The target is a MarR family transcriptional regulator from Brachybacterium.

Target sequence: MLYRMMEAFDALVRTETELWNLVESDLRDAGAAGLGTLQSLRVLHRREGRGRVRDLCDELAITTGAASKLTDRLEGAGLIARAPHPEDRRSSLLQLTPEGEDVRVTGEERARALIGQVIEPEDAASLEAVLERIRTRISEAEPAS

Starting binder sequence: MSVLEEALERAKELFDDFVESQLESGSEDAEEAIETAKEYIEILEEIASDDGLSEEDKSDAAHPILHKLRFLLQ

Modelled complex:
């Protein structure tokens, strides 16, 4: 009982991978864009046209370099466009194109339907609350810079 | 097929398309990106084939690398 924290950590890692595989397989079979693309577009969609590379870093837990290259590929695929920042001309806002929005909507509808078959609404709410508490404690444990 | 093996098979499929995309892009970083993806796949293959690791240990060891690879191959 006292060591269930390690078992919970193992379960979190395994379950995330299982969910990713499940959704990725469905998107592949449907000919839709991959889950990595979907999640990236969802981050930027939530920013309502004011997303930046840093938002991808923070929300996806990837490095700045990885987020920058991801941005280049999404732009090259026609899914996002860069716009000048109105107050800082050296930075860019990352905005979904109409095609990017269509890809996001289609992929999110499929992912929601599939995940909804394995996560009940009350379990989803409980899980979010637990994970938010853990994230807060992780932030408190990190050294000040 | 284990959870890691399934993820790895999908990544290898994406890698083939990724190589074509990188070579067509003409990006100066294409060779480096392809090599990085190869290195991640090789590490994941070594973890997957390690009979000394439990499935839980494989999953824990693989996950950080899987995470990076998933967004690299987009």
């Amino acid at each position: 009982m006292l060591y269930r924290m390690m078992e919970a950590f193992d379960a979190l890692v395994r379950t995330e991978t299982e969910l990713w595989n499940l959704v990725e397989s469905d998107l592949r079979d449907a000919g839709a864009a991959g889950l990595g693309t979907l999640q990236s577009l969802r981050v930027l969609h939530r920013r309502e046209g004011r997303g930046r590379v840093r938002d991808l870093c923070d929300e996806l837990a990837i490095t700045t370099g990885a987020a920058s290259k991801l941005t280049d590929r999404l732009e090259g695929a026609g899914l996002i466009a860069r716009a000048p920042h109105p107050e800082d001309r050296r930075s860019s806002l990352l905005q979904l194109t109409p095609e990017g929005e269509d890809v996001r909507v289609t992929g999110e509808e499929r992912a929601r339907a599939l995940i909804g078959q394995v996560i009940e609404p009350e379990d989803a709410a409980s899980l979010e609350a637990v994970l938010e508490r853990i994230r807060t404690r992780i932030s408190e444990a990190e050294p000040a810079s | 097929m284990s959870v890691l093996e399934e993820a790895l098979e999908r990544a290898k499929e994406l890698f083939d398309d990724f190589v074509e995309s990188q070579l067509e892009s003409g990006s100066e970083d294409a060779e480096e990106a392809i090599e990085t993806a190869k290195e991640y796949i090789e590490i994941l293959e070594e973890i997957a084939s390690d009979d000394g690791l439990s499935e839980e240990d494989k999953s824990d060891a693989a996950h950080p690398i899987l995470h990076k690879l998933r967004f690299l191959l987009q």

All structures and binding outcomes here are computational predictions, and none comes from an experiment.

Design 1 mutates the starting binder, which serves as the reference until a design improves on it. Ala7 and Phe18, in binder helix 1, graze target Asn21 and Arg73 respectively, while Glu56, in helix 3, lies near the like-charged target Asp10. Do Ala7→Met, Phe18→Leu and Glu56→Lys reduce predicted affinity?

Result: Yes, sharply. No reliable binding pose emerges. Lysine might be expected to suit the nearby aspartate, but its effect cannot be separated from those of the other mutations.

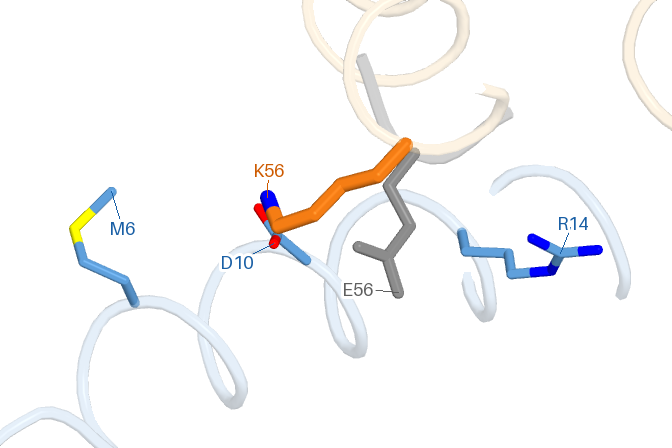
Glu56→Lys, overlaid on the reference pose near target Asp10 and Arg14, with the old side chain gray, the new one orange and target residues blue. Each close-up shows one of several predicted models, with close polar atoms joined by dashes; the discussion ignores those that don't recur across predictions.

Design 2 carries Ala33→Asn in helix 2 and Leu72→Gln in helix 3. Ala33 has no lasting target contact, and Leu72 forms a backbone hydrogen bond with target Arg73. How is the predicted favorability of binding affected?

Result: It goes up, and this becomes the reference. Asn33 brushes target Lys69 and Arg73, and Gln72 keeps the backbone bond. Binder Arg10 trades its salt bridge with target Glu24 for a hydrogen bond to target Ser25. Polar side chains may suit this basic patch, though neither mutation can be credited alone.

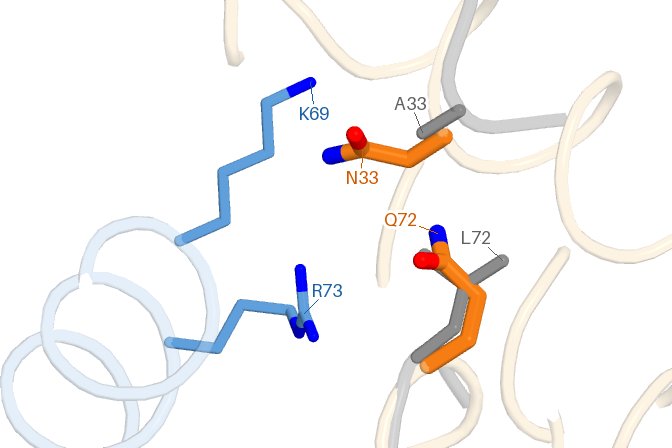
Ala33→Asn and Leu72→Gln with target Lys69 and Arg73.

Design 3 changes binder Arg70, in helix 3, which forms a salt bridge with target Glu16 and rests against target Trp20. True or false: Arg70→Leu is predicted to favor binding.

Result: False; it strongly disfavors it, leaving no dependable pose. Arginine probably matters because it offers both a positive charge for the glutamate and a long side chain for the indole ring.

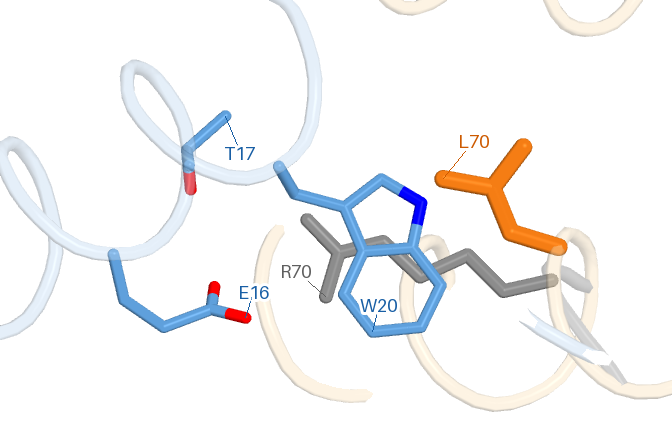
Arg70→Leu, overlaid on the reference pose beside target Glu16 and Trp20.

Design 4 combines Ser59→Gln, Asp60→Tyr and Gln72→Leu in helix 3. Ser59 grazes target Val13 and Arg14, Asp60 sits near target Asp10, and Gln72 has its backbone bond to target Arg73. Do these mutations do anything to predicted binding?

Result: Yes, they weaken it greatly. Gln59 makes only light contact, Tyr60 packs against target Phe9 and Asp10 and hydrogen-bonds to the latter, and Leu72 keeps the backbone bond. These contacts do not explain the loss.

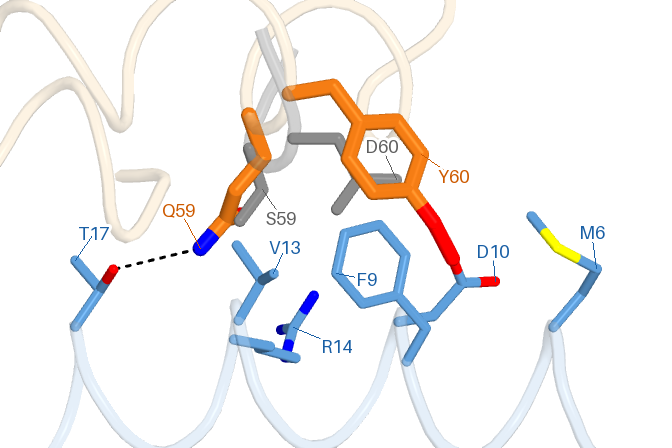
Ser59→Gln and Asp60→Tyr with target Phe9, Asp10, Val13 and Arg14.

Design 5 shortens binder Glu13, in helix 1, which forms a salt bridge with target Arg28. Does Glu13→Asp reduce predicted affinity?

Result: No, it stays about the same, and the reference stands. Asp13 hardly reaches the arginine, while binder Phe18 settles against target Arg73. This salt bridge appears dispensable.

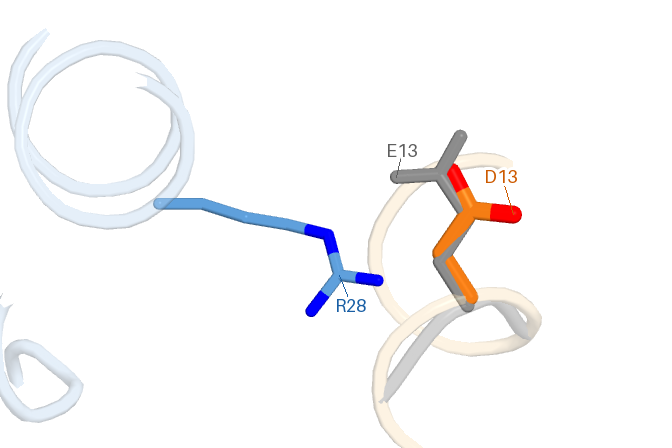
Glu13→Asp beside target Arg28.

Design 6 pairs Arg70→Gln with Gln74→Ser. Binder Arg70 engages target Glu16 and Trp20. The C-terminal Gln74 lies against target Gly36, Thr37 and Leu70, hydrogen-bonding to Thr37. How does the computed favorability of binding respond?

Result: It drops steeply, and no pose is convincing. Losing the arginine's charge could be enough, as design 3 suggests, so the cost of the shorter serine is unknown.

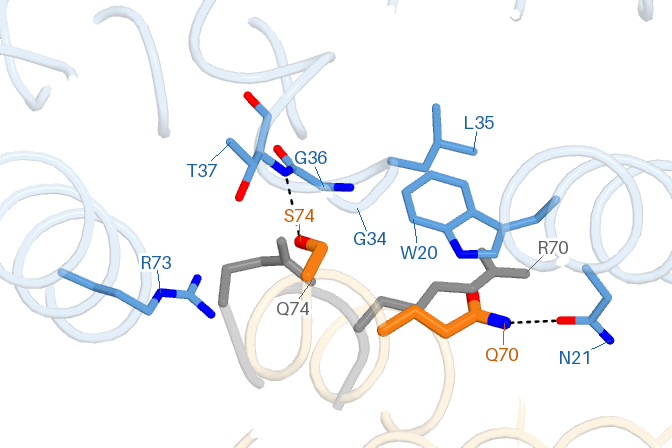
Arg70→Gln and Gln74→Ser with target Trp20, Gly36 and Thr37.

Design 7 alters only binder Ser59, which makes glancing contact with target Val13 and Arg14. True or false: Ser59→Leu should favor binding in the model.

Result: True, and this becomes the reference. Leu59 packs against target Val13, Arg14 and Thr17, and binder Phe18 rests on target Arg73. Leucine probably has the right reach and shape to cover nonpolar surface that serine leaves open.

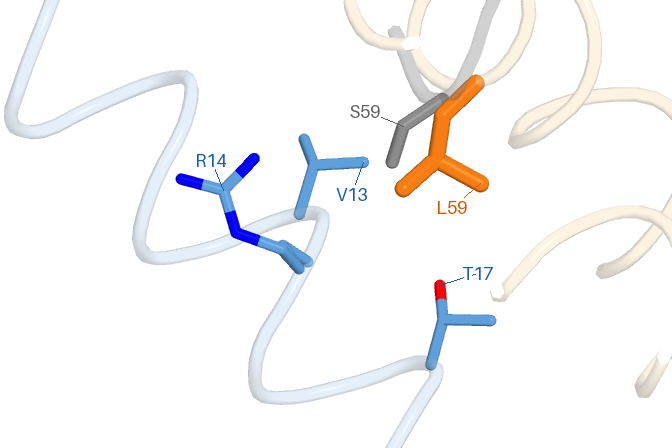
Ser59→Leu with target Val13, Arg14 and Thr17.

Design 8 makes Glu32→Leu, Leu59→Lys and Gln74→Glu. Glu32, in helix 2, forms a salt bridge with target Lys69, Leu59 covers the patch around target Val13, and Gln74 bonds to target Thr37. Is any effect on binding predicted?

Result: Yes, it is much weaker, with no trustworthy pose. Removing a salt bridge, putting lysine beside target Arg14 and adding charge at the tail could each contribute.

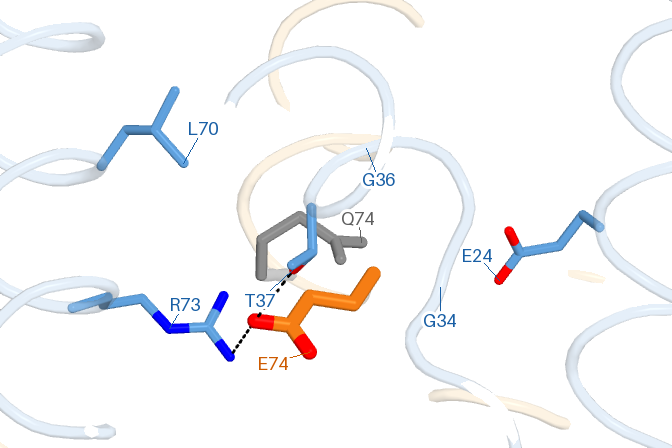
Gln74→Glu with target Gly36, Thr37 and Arg73.

Design 9 introduces Glu32→Met, Leu59→Phe and Phe71→Val. Glu32 pairs with target Lys69, and Leu59 lies on target Val13, Arg14 and Thr17. Phe71, in helix 3, nestles among target Trp20, Gly36, Leu60, Ile62 and Leu70. Is affinity expected to fall?

Result: Yes, a long way, and the model finds no reliable pose. Valine probably underfills the hydrophobic pocket that holds Phe71, although the other mutations may share the blame.

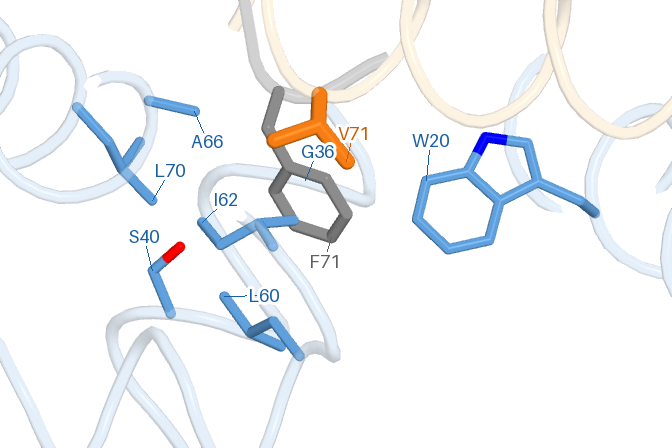
Phe71→Val with target Trp20, Leu60, Ile62 and Leu70.

Design 10 places Leu59→Val and Leu66→Pro in helix 3. Leu59 packs around target Val13, and Leu66 just brushes target Thr17. What happens to the predicted favorability of binding?

Result: It falls substantially. Neither new residue holds a target contact, and binder Val3 and Glu6 lose their contacts with target Glu18 and Asn21. Valine may be too short, and proline, lacking a backbone NH, probably distorts the helix.

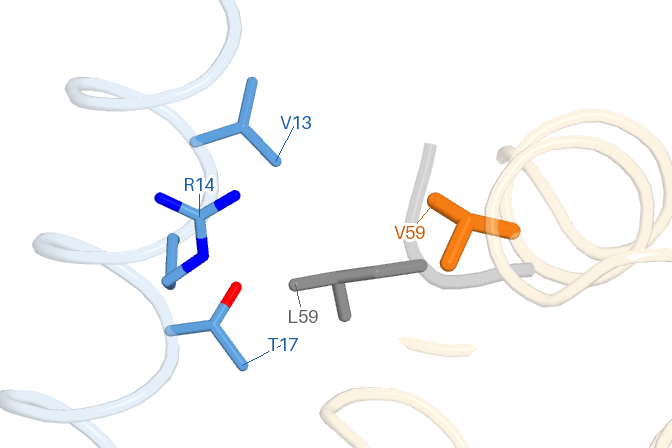
Leu59→Val with target Val13, Arg14 and Thr17.

Design 11 brings together Val3→Asp, Arg10→Tyr and Gln72→Asp. In helix 1, Val3 rests on target Thr17 and Glu18, and Arg10 on target Ser25. Gln72 makes its backbone bond to target Arg73. True or false: the predictions favor this design over the reference.

Result: False; binding is essentially unaffected, and the reference stays. Tyr10 spreads across target Asn21, Glu24, Ser25 and Arg28, and Asp72 keeps the backbone bond. However, Asp3 meets the like-charged target Glu18, and the salt bridge from binder Glu32 disappears. Gains and losses may cancel.

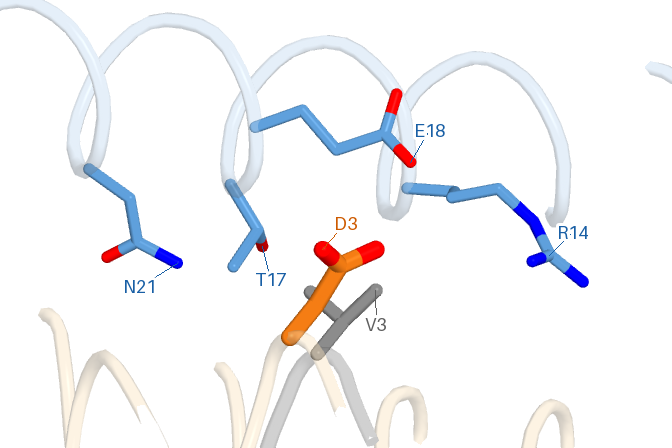
Val3→Asp with target Thr17, Glu18 and Asn21.

Design 12 contains Gln22→Ala and Glu32→Lys. Gln22, in helix 1, lightly touches target Arg73, and Glu32 pairs with target Lys69. Does modelled binding change at all?

Result: Yes, it weakens. Neither replacement keeps a steady target contact. Turning a salt bridge into a pair of positive charges is a plausible cause, but the mutations are not tested separately.

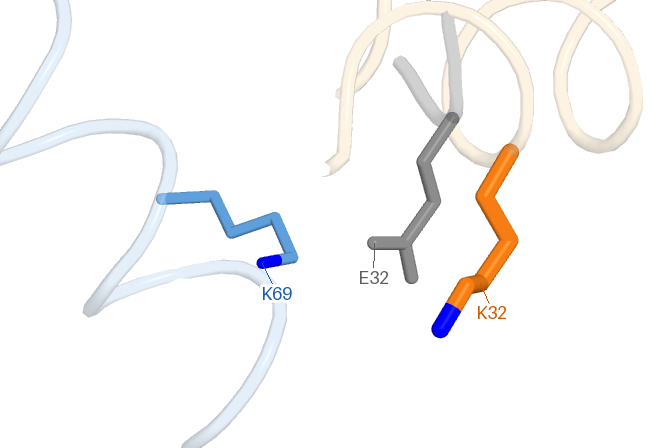
Glu32→Lys beside target Lys69.

Design 13 applies Arg10→Leu, Glu56→Met and Asp60→Leu. Binder Arg10 rests on target Ser25. Glu56 and Asp60 both lie near target Asp10, and Glu56 also forms a salt bridge with target Arg14. Do the mutations lower predicted affinity?

Result: No, they raise it, making this the reference. Leu10 packs against target Asn21, Glu24 and Ser25, Met56 against target Asp10, and Leu60 against target Val13. Less charge repulsion and more nonpolar contact probably outweigh the lost salt bridge, though the credit belongs to the set.

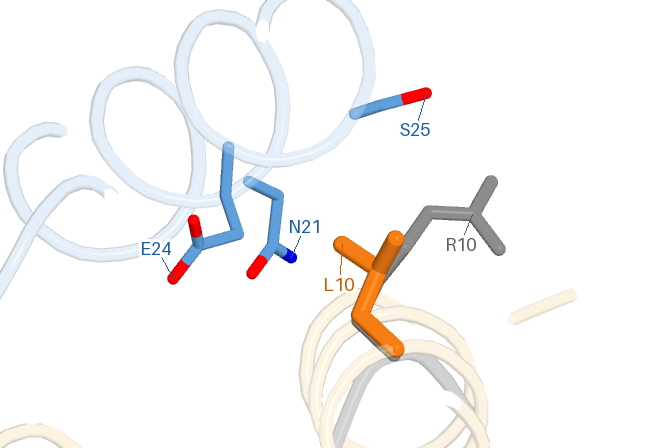
Arg10→Leu with target Asn21, Glu24 and Ser25.

Design 14 removes the side chain of binder Asp17, in helix 1, which forms a salt bridge with target Arg28. How does Asp17→Gly affect the computed favorability of binding?

Result: It is about the same, so the reference is kept. Gly17 has no lasting target contact. The bridge may be worth little because binder Glu13 can pair with the same arginine.

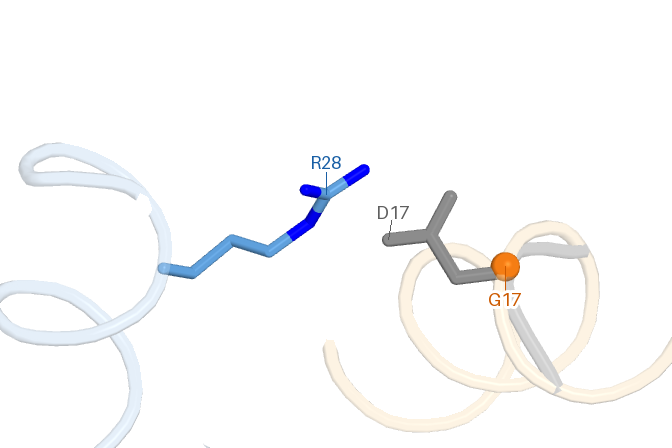
Asp17→Gly beside target Arg28.

Design 15 has Met56→Lys, Arg70→Met and Phe71→Val, all in helix 3. Met56 lies on target Asp10, Arg70 engages target Glu16 and Trp20, and Phe71 fills the neighboring pocket. True or false: these mutations are expected to favor binding.

Result: False; they disfavor it heavily, and no credible pose remains. Methionine cannot form the salt bridge and valine offers little to fill the pocket, which are likely but unseparated causes.

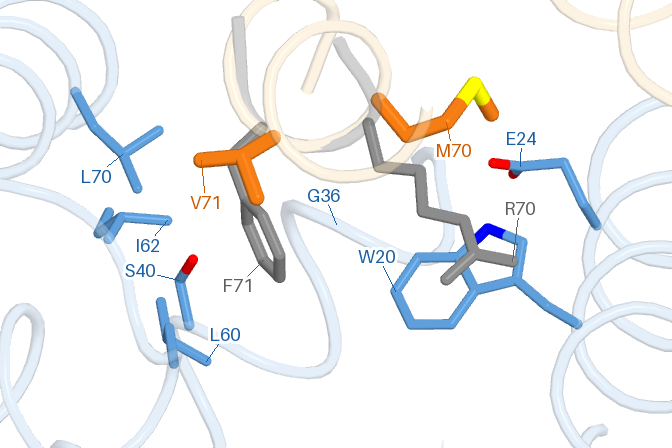
Arg70→Met and Phe71→Val, overlaid on the reference pose near target Trp20, Leu60 and Ile62.

Design 16 consists of Ala7→Phe, Phe18→Asn and Arg70→Glu. Ala7 grazes target Asn21, Phe18 rests on target Arg73, and Arg70 contacts target Glu16 and Trp20. Do they make any difference to predicted binding?

Result: Yes, they weaken it severely. Phe7 and Glu70 both pack against target Trp20, and Asn18 only brushes target Arg73. Glu70 now faces the like-charged target Glu16, which loses its hydrogen bond with binder His63, and binder Phe71 loses part of its packing. The charge reversal is the likeliest cause, given the other results at this position.

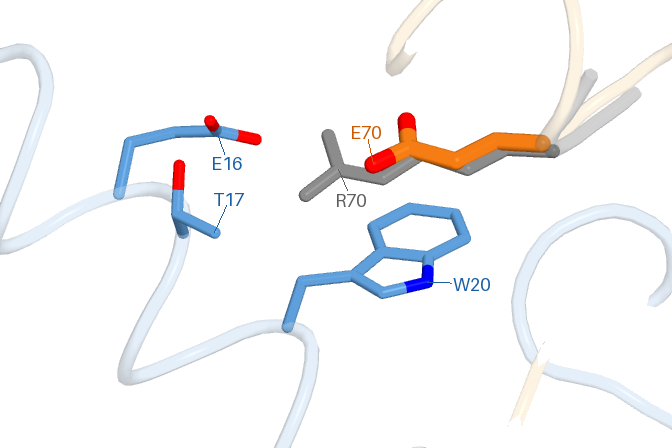
Arg70→Glu with target Glu16 and Trp20.

Design 17 makes Leu10→Arg and Asp17→Gln. Leu10 covers target Asn21, Glu24 and Ser25, and Asp17 pairs with target Arg28. Is predicted affinity reduced?

Result: Yes, it is. Arg10 gives up that packing for a salt bridge with target Asp29, and Gln17 hardly contacts target Arg28. Since glycine is tolerated at binder position 17, losing the leucine probably matters more.

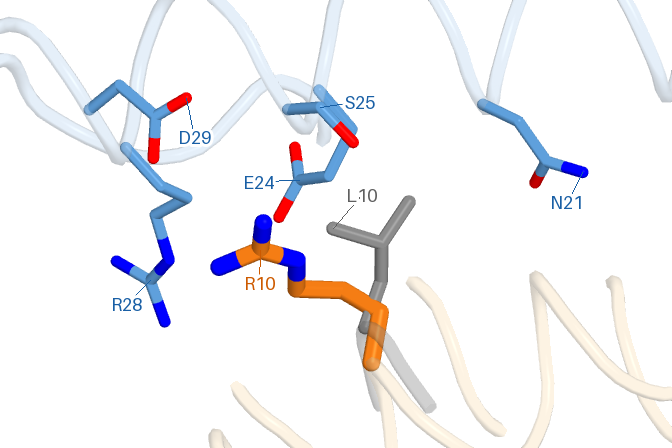
Leu10→Arg with target Asn21, Glu24, Ser25 and Asp29.

Design 18 couples Asp17→Glu with Phe18→Leu. Asp17 forms the salt bridge with target Arg28, and Phe18 lies against target Arg73. How is the modelled favorability of binding affected?

Result: It is essentially unchanged, and the reference holds. Glu17 preserves the bridge. Leu18 only skims target Arg73, but binder Gln22 and Asn33 engage that arginine and may compensate.

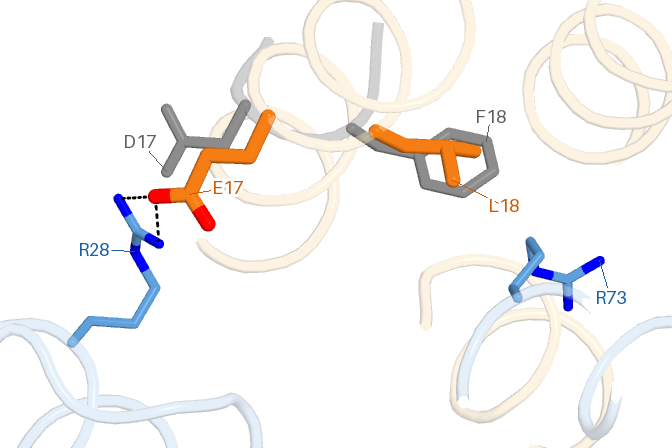
Asp17→Glu and Phe18→Leu with target Arg28 and Arg73.

The best overall is design 13, which carries Arg10→Leu, Ala33→Asn, Glu56→Met, Ser59→Leu, Asp60→Leu and Leu72→Gln. It is predicted to bind far better than the starting binder, with a confidently modelled interface.

Final binder sequence: MSVLEEALELAKELFDDFVESQLESGSEDAEENIETAKEYIEILEEIASDDGLSEMDKLLAAHPILHKLRFQLQ

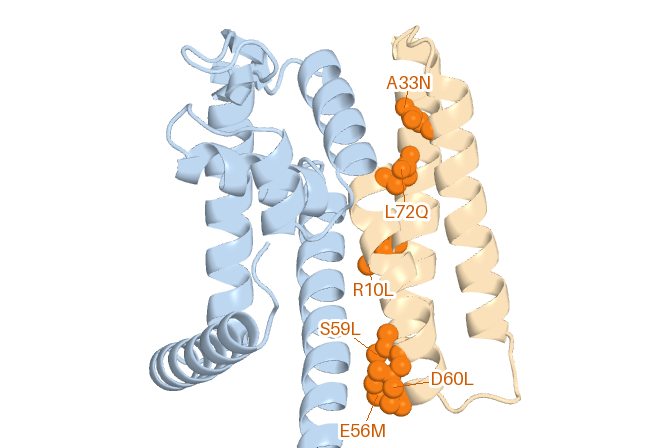
The final complex, with the target pale blue, the binder pale orange and side chains that differ from the start as orange spheres.

The predictions favor a binder anchored by helix 3. Binder Arg70 supplies a long, positive side chain for target Glu16 and Trp20, and every design replacing it fares far worse. Binder Phe71 fills the adjacent hydrophobic pocket, and Gln74 hydrogen-bonds to target Thr37. Both look worth keeping, although neither is mutated alone. Binder His63 and His67 add hydrogen bonds but are untested.

Around target Asp10 and Val13, the predictions favor flexible or branched nonpolar side chains: most clearly leucine at binder position 59, and probably methionine at 56 and leucine at 60 in place of acids. Leucine also seems to suit binder position 10, against target Asn21, Glu24 and Ser25. Near target Lys69 and Arg73, the favored binder has Glu32 and the polar Asn33 and Gln72, while either salt bridge to target Arg28 appears individually expendable.

The predictions argue against losing the positive charge at binder position 70 and, less conclusively, against shrinking 59 or 71, reversing the charge at 32, or putting proline within helix 3.